# Designing a minibinder for a DUF3144 protein

The target is a DUF3144 domain-containing protein from Kistimonas scapharcae.

Target sequence: MKPLTDEEFFAIVNHLLAITYRYADTSEIALSTLGKAILTAAAHFNAHMVASNDEPSCTEQDEAIASLTEQYHQVLRARLDFYESHPPGEQRQP

Starting binder: SAEARKKRLDTIRKELIIAYQEEIKNVRAIAKRNGDDSEEMKAQLRQLEEDLAEAQQRLAEGQAQ

Co-folded model of the target and the binder:
Amino acid sequence: MKPLTDEEFFAIVNHLLAITYRYADTSEIALSTLGKAILTAAAHFNAHMVASNDEPSCTEQDEAIASLTEQYHQVLRARLDFYESHPPGEQRQP
Amino acid sequence: SAEARKKRLDTIRKELIIAYQEEIKNVRAIAKRNGDDSEEMKAQLRQLEEDLAEAQQRLAEGQAQ
């Protein structure tokens, strides 16, 4: 399986974001509730991925949890930094 | 409050528009790189452009109120 290009990766990311924001716009669900739903869905998918690989040991599961948690932390931190300079709703320059 | 709700919806709609614009940009770049002129790719872009136009209309309607 070949790695995704940046464009392919961010096409997926933006597709998921559009689904999320469309739901927020039309359902009037609190953003915090929607955020919990997405986090839960991501955990389900990643747990499936980990469970599908060669009966992982408890140590391997703990390492996967730590790795995925750290990845999420770094991505979230980076996006919060981005929004400090580019408040939500502000259009980015091309 | 009604003002706070309106501000949240305006911001949500602006973020939705940004997400559609970015997806379209990336899909076009992928299509160009791969030489993909298929009807499936064209239909995907048409749907995204229609969704973008709807989101832009909802933002404009909300701001007029």

Every structure and binding outcome described here is computed rather than measured.

## Candidate 1

The binder's first helix changes from E to K at position 23 and I to V at position 30. E23 hydrogen-bonds to target H15, and I30 rests against target E7 and E8. The pair is expected to weaken the complex relative to the starting design. No reliable binding arrangement emerges, and the effects of the two edits cannot be separated.

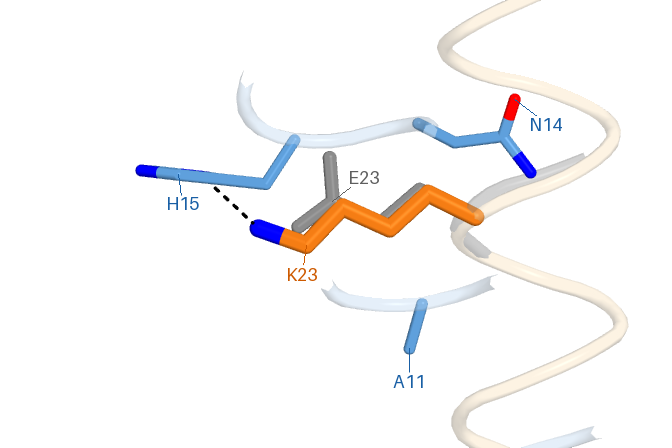
E to K at binder position 23 near target A11, N14 and H15, with the old side chain gray, the new one orange and target residues blue. Each close-up shows one of several predicted models, with close polar atoms joined by dashes; a bond that most other predictions lack is treated as absent in the text.

## Candidate 2

E to A at binder position 23 alone replaces the partner of target H15. For predicted binding, this is strongly detrimental. The binder's placement becomes uncertain. Alanine's side chain cannot hydrogen-bond, so the glutamate's link to H15 is probably an important anchor.

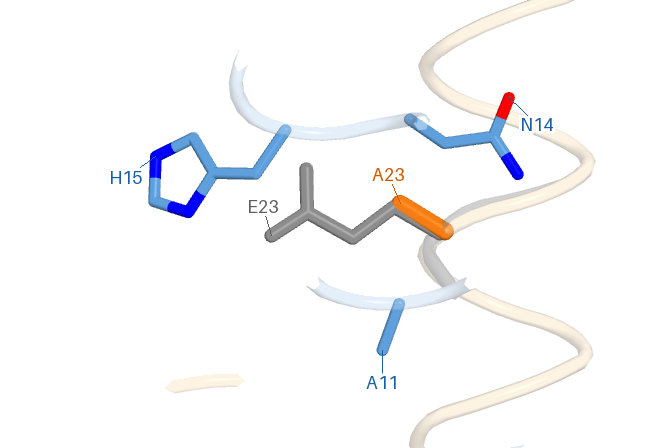
E to A at position 23, with target A11, N14 and H15.

## Candidate 3

R to N at binder position 13 replaces a first-helix arginine that forms a salt bridge with target D25. The computed verdict is greatly reduced binding. The complex cannot be modelled reliably, plausibly because short, neutral asparagine cannot maintain the charge pair.

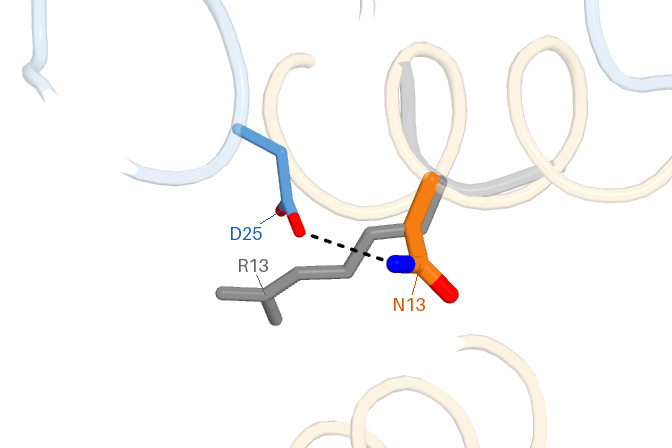
R to N at position 13, with target D25.

## Candidate 4

The edits are T to E at binder position 11, which touches target loop residue P88, and E to N at position 23, which bonds to target H15. Predicted affinity goes down, and no dependable arrangement appears. Asparagine may be a poor substitute beside H15, but the new charge at position 11 could also contribute.

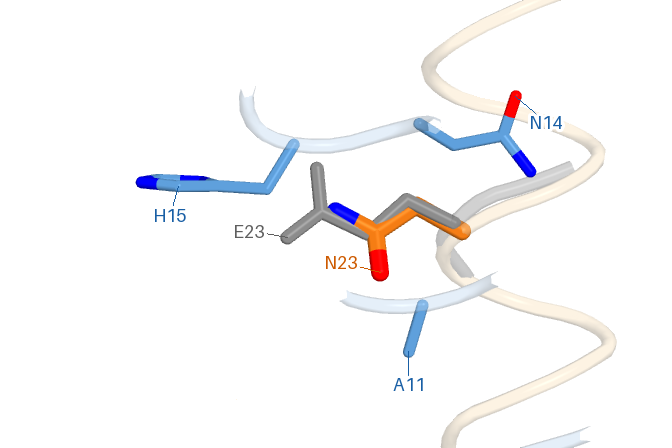
E to N at position 23, with target A11, N14 and H15.

## Candidate 5

A to L at binder position 19 enlarges a first-helix residue nestled against target L17 and A18. This is expected to weaken the complex. Leucine meets target N14, L17 and Y21 but not A18, while binder E15, E22 and N26 lose contact with target G89, N14 and F10, respectively. The extra bulk probably disturbs the helix's fit.

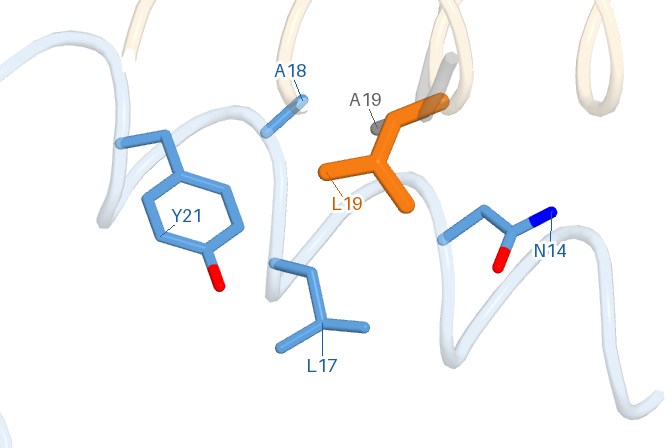
A to L at position 19, with target N14, L17, A18 and Y21.

## Candidate 6

N to L at binder position 26 replaces a polar first-helix residue lying against target E7, F10 and A11. For modelled binding, the edit is beneficial. Leucine keeps the same neighbors and probably suits the nonpolar surface of F10 and A11 better than an amide does. This becomes the best design so far.

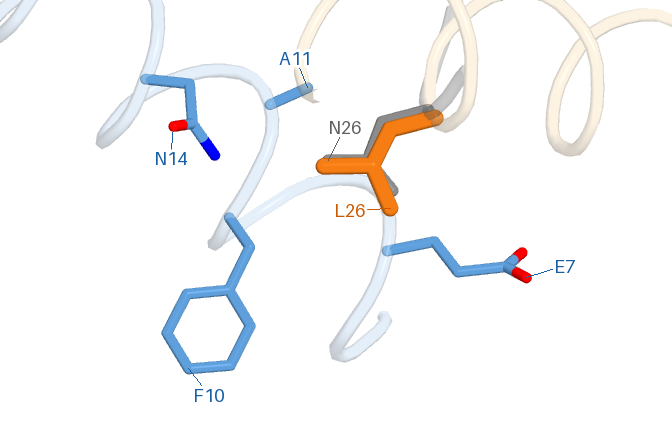
N to L at position 26, with target E7, F10, A11 and N14.

## Candidate 7

E to N at binder position 23 is combined with R to H at position 58, in the second helix. E23 bonds to target H15, and R58 forms a salt bridge with target D25. The predicted verdict against the best design so far is sharply reduced binding. The binder has no well-defined placement. Both polar links may suffer, so neither edit can be singled out.

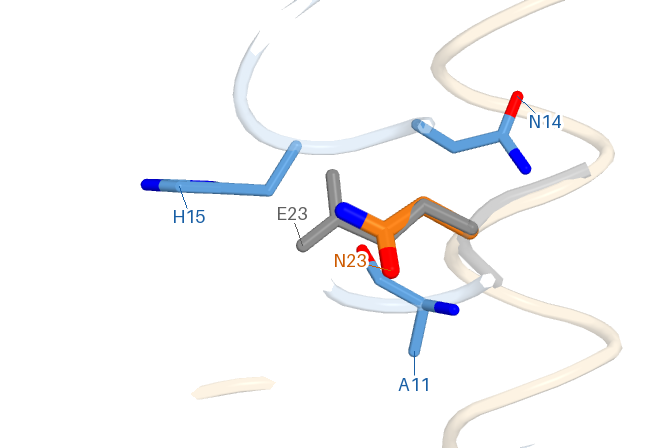
E to N at position 23, with target A11, N14 and H15.

## Candidate 8

Y to L at binder position 20 replaces a first-helix aromatic residue that leans on target A18. Predicted affinity goes up. Leucine preserves the contact, so the contact pattern does not explain the gain, though a smaller nonpolar side chain may fit more easily. The edit is carried forward alongside L26.

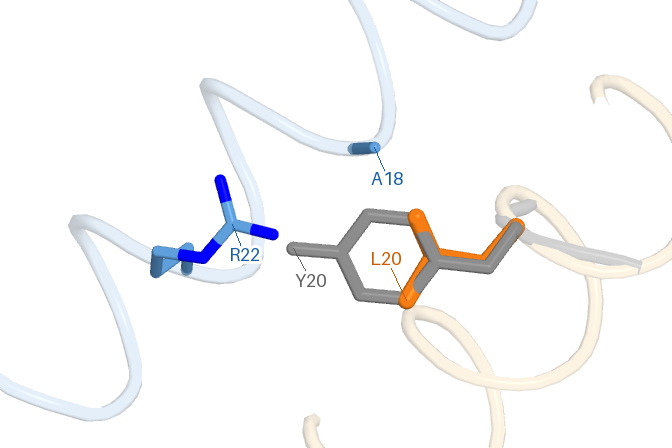
Y to L at position 20, with target A18 and R22.

## Candidate 9

R to L at binder position 58 replaces a salt-bridge partner of target D25. A weaker complex is expected than with the best design so far. Leucine only grazes D25, and the lost charge pairing is the likely cause.

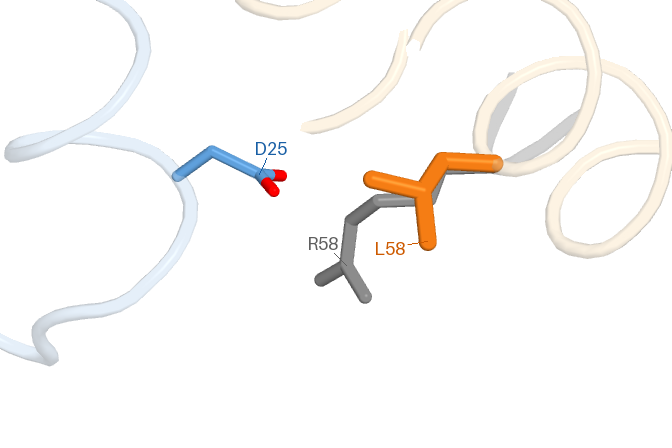
R to L at position 58, with target D25.

## Candidate 10

T to V at binder position 11 swaps a hydroxyl for a methyl group beside target P88. For predicted binding, this is roughly neutral. The similarly shaped valine still touches P88, suggesting that the hydroxyl matters little. T11 stays.

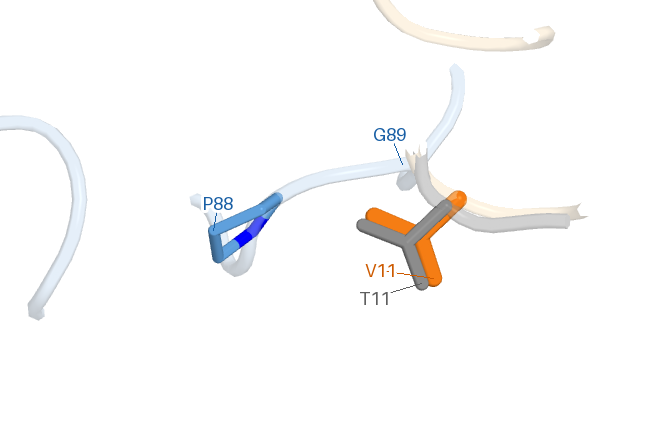
T to V at position 11, with target P88 and G89.

## Candidate 11

I to V at binder position 30 shortens the side chain against target E7 and E8. The computed verdict is essentially unchanged binding. Valine retains both neighbors, and binder R33 gains contact with target T5. I30 is kept, although its extra carbon appears dispensable.

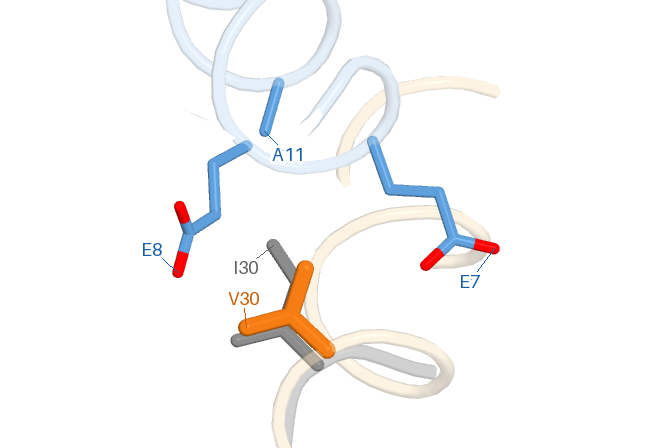
I to V at position 30, with target E7, E8 and A11.

## Candidate 12

The binder's first helix changes from K to H at position 14 and E to N at position 22. K14 touches target G89, while E22 only brushes target N14. Predicted affinity stays about the same. Histidine keeps the G89 contact, and asparagine hydrogen-bonds to target N14, yet the pair brings no net gain and is not retained.

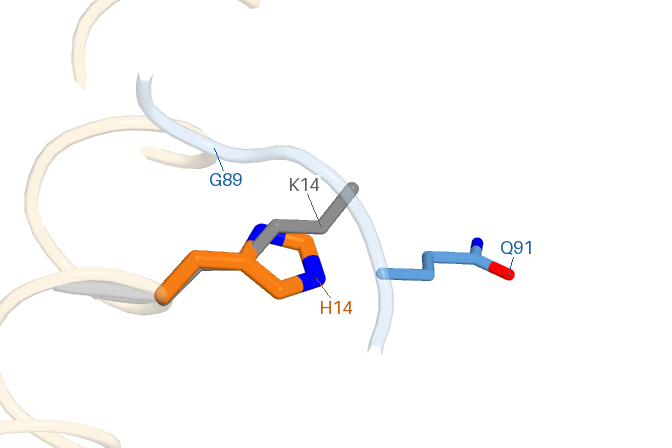
K to H at position 14, with target G89 and Q91.

## Candidate 13

L to E at binder position 16 accompanies E to N at position 22. L16, in the first helix, contacts target A18, Y21 and R22, and E22 skims target N14. Together the edits are expected to strengthen the complex, and both enter the best design so far.

Binder N22 again hydrogen-bonds to target N14. Binder E16 leaves A18, keeps Y21 and forms a salt bridge with target R22, which loses its bridge to binder D51. Like charges also come close: binder E16 with target D25, and binder R58 with target R22. The new bridge plausibly outweighs these costs, and candidate 12 hints that N22 is insufficient, but neither edit is tested alone.

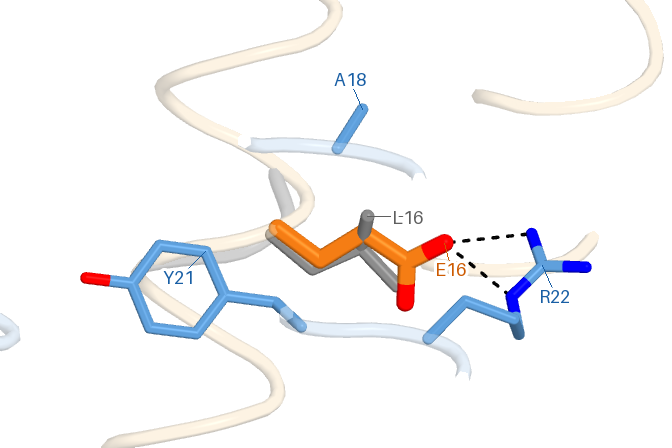
L to E at position 16, with target A18, Y21 and R22.

## Candidate 14

R to K at binder position 5 is paired with I to V at position 30. R5, early in the first helix, forms a salt bridge with target loop residue E28, and I30 touches target E7 and E8. For modelled binding, the pair is about neutral. Valine keeps its neighbors, while lysine makes no lasting contact, suggesting that the E28 bridge contributes little. Neither edit is kept.

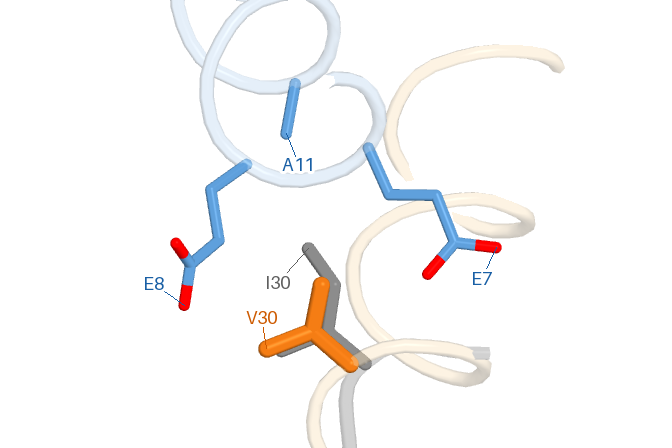
I to V at position 30, with target E7, E8 and A11.

## Candidate 15

I to V at binder position 30, beside target E7 and E8, is now tested alone in the design carrying E16 and N22. The predicted verdict is little change in binding. Both contacts persist, so either branched side chain seems adequate. I30 remains.

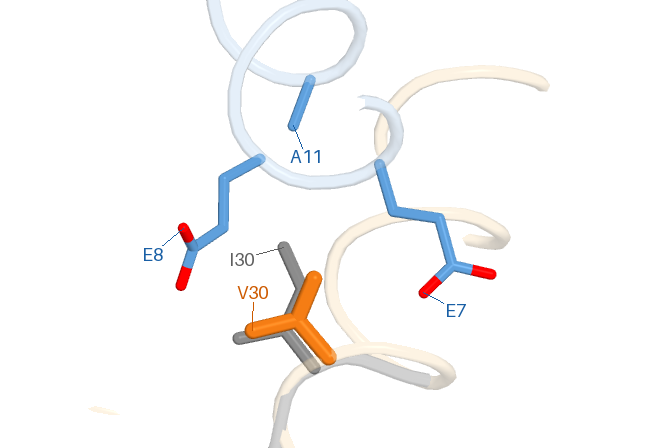
I to V at position 30, with target E7, E8 and A11.

## Candidate 16

T to V at binder position 11, against target P88, is also revisited in this design. Predicted affinity holds roughly steady. The proline contact survives and probably depends more on shape than polarity. T11 is retained.

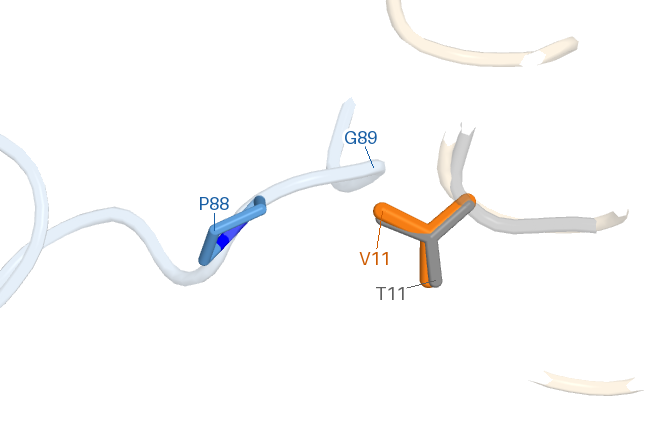
T to V at position 11, with target P88 and G89.

## Candidate 17

Q to R at binder position 57 changes a second-helix residue with no persistent target contact. This is expected to leave the complex about as strong. Arginine also finds no steady partner, and binder E54 loses its salt bridge with target R22 at no evident cost. The edit is not adopted.

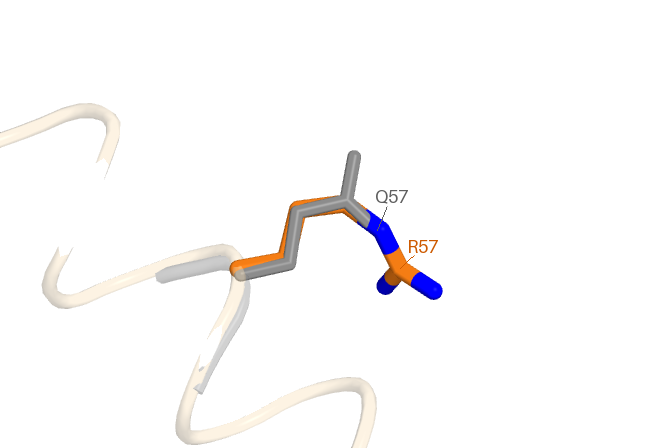
Q to R at position 57, with no target residue close enough to draw.

## Candidate 18

R to K at binder position 58 changes a residue that pairs with target D25 and lies near the like charge of target R22. For predicted binding, the edit is detrimental. Lysine still bridges to D25 and binder D51 regains its bridge to R22, but binder E16 loses contact with target Y21. These contacts do not clearly explain the decline. Since leucine also falls short, arginine's reach and geometry may matter as well as its charge.

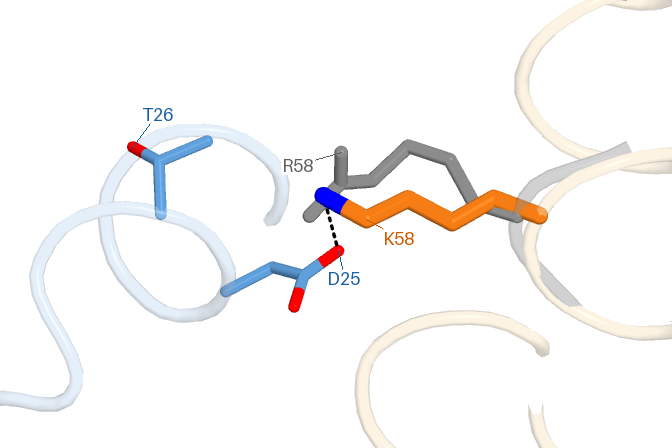
R to K at position 58, with target D25 and T26.

## Candidate 19

I to H at binder position 30 replaces the branched side chain against target E7 and E8 with a polar ring. The computed verdict is reduced binding. Histidine hydrogen-bonds to E8 but leaves E7, and binder E16 loses contact with target Y21. The new bond apparently fails to offset the poorer packing.

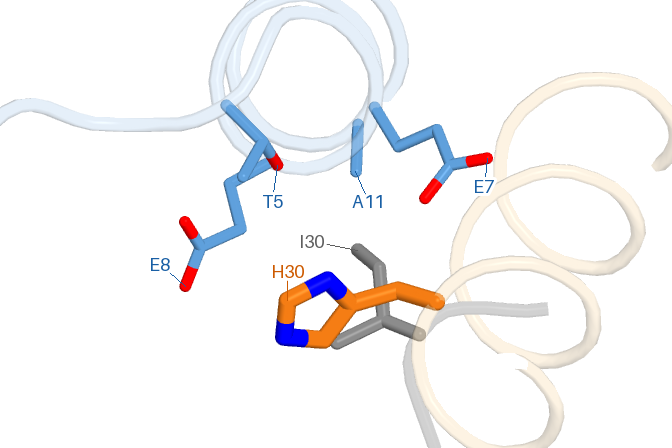
I to H at position 30, with target T5, E7, E8 and A11.

## The best design overall

Candidate 13 is the best design, with a confidently modelled interface and far better predicted binding than the start. It carries L to E at position 16, Y to L at position 20, E to N at position 22 and N to L at position 26.

Final binder: SAEARKKRLDTIRKEEIIALQNEIKLVRAIAKRNGDDSEEMKAQLRQLEEDLAEAQQRLAEGQAQ

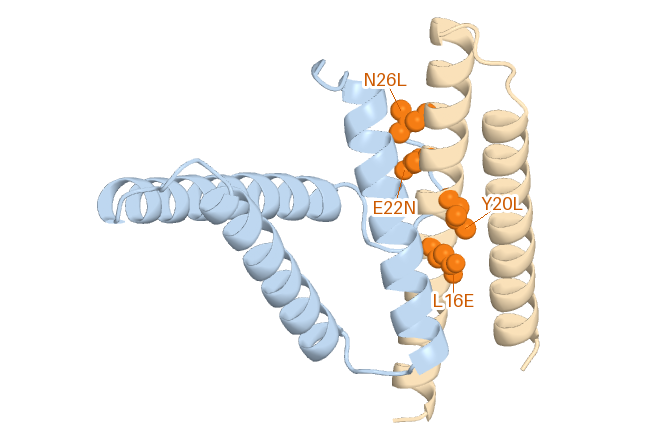
The final complex, with the target pale blue, the binder pale orange and side chains that differ from the start as orange spheres.

## What the predictions favor

The binder's first helix carries most of the interface. The predictions favor glutamate at binder position 23 for target H15, and arginines at positions 13 and 58 for target D25. Every candidate replacing any of these fares worse. Glutamate at position 16 for target R22 and asparagine at position 22 for target N14 are favored as a pair.

Nonpolar positions appear to need the right size: alanine at binder position 19 against target L17 and A18, leucine at 20 against A18, leucine at 26 against F10 and A11, and isoleucine or valine at 30 against E7 and E8. Binder I12, against target Y21, A24, D25 and L31, and binder E15, hydrogen-bonded to target Y83 and the G89 backbone, also contribute contacts but are untested. Binder positions 5, 11, 14 and 57 tolerate lysine, valine, histidine and arginine, respectively.

The predictions argue against extra bulk at position 19, histidine at position 30 and even the conservative lysine at position 58. An added hydrogen bond or a preserved charge does not by itself ensure a better design.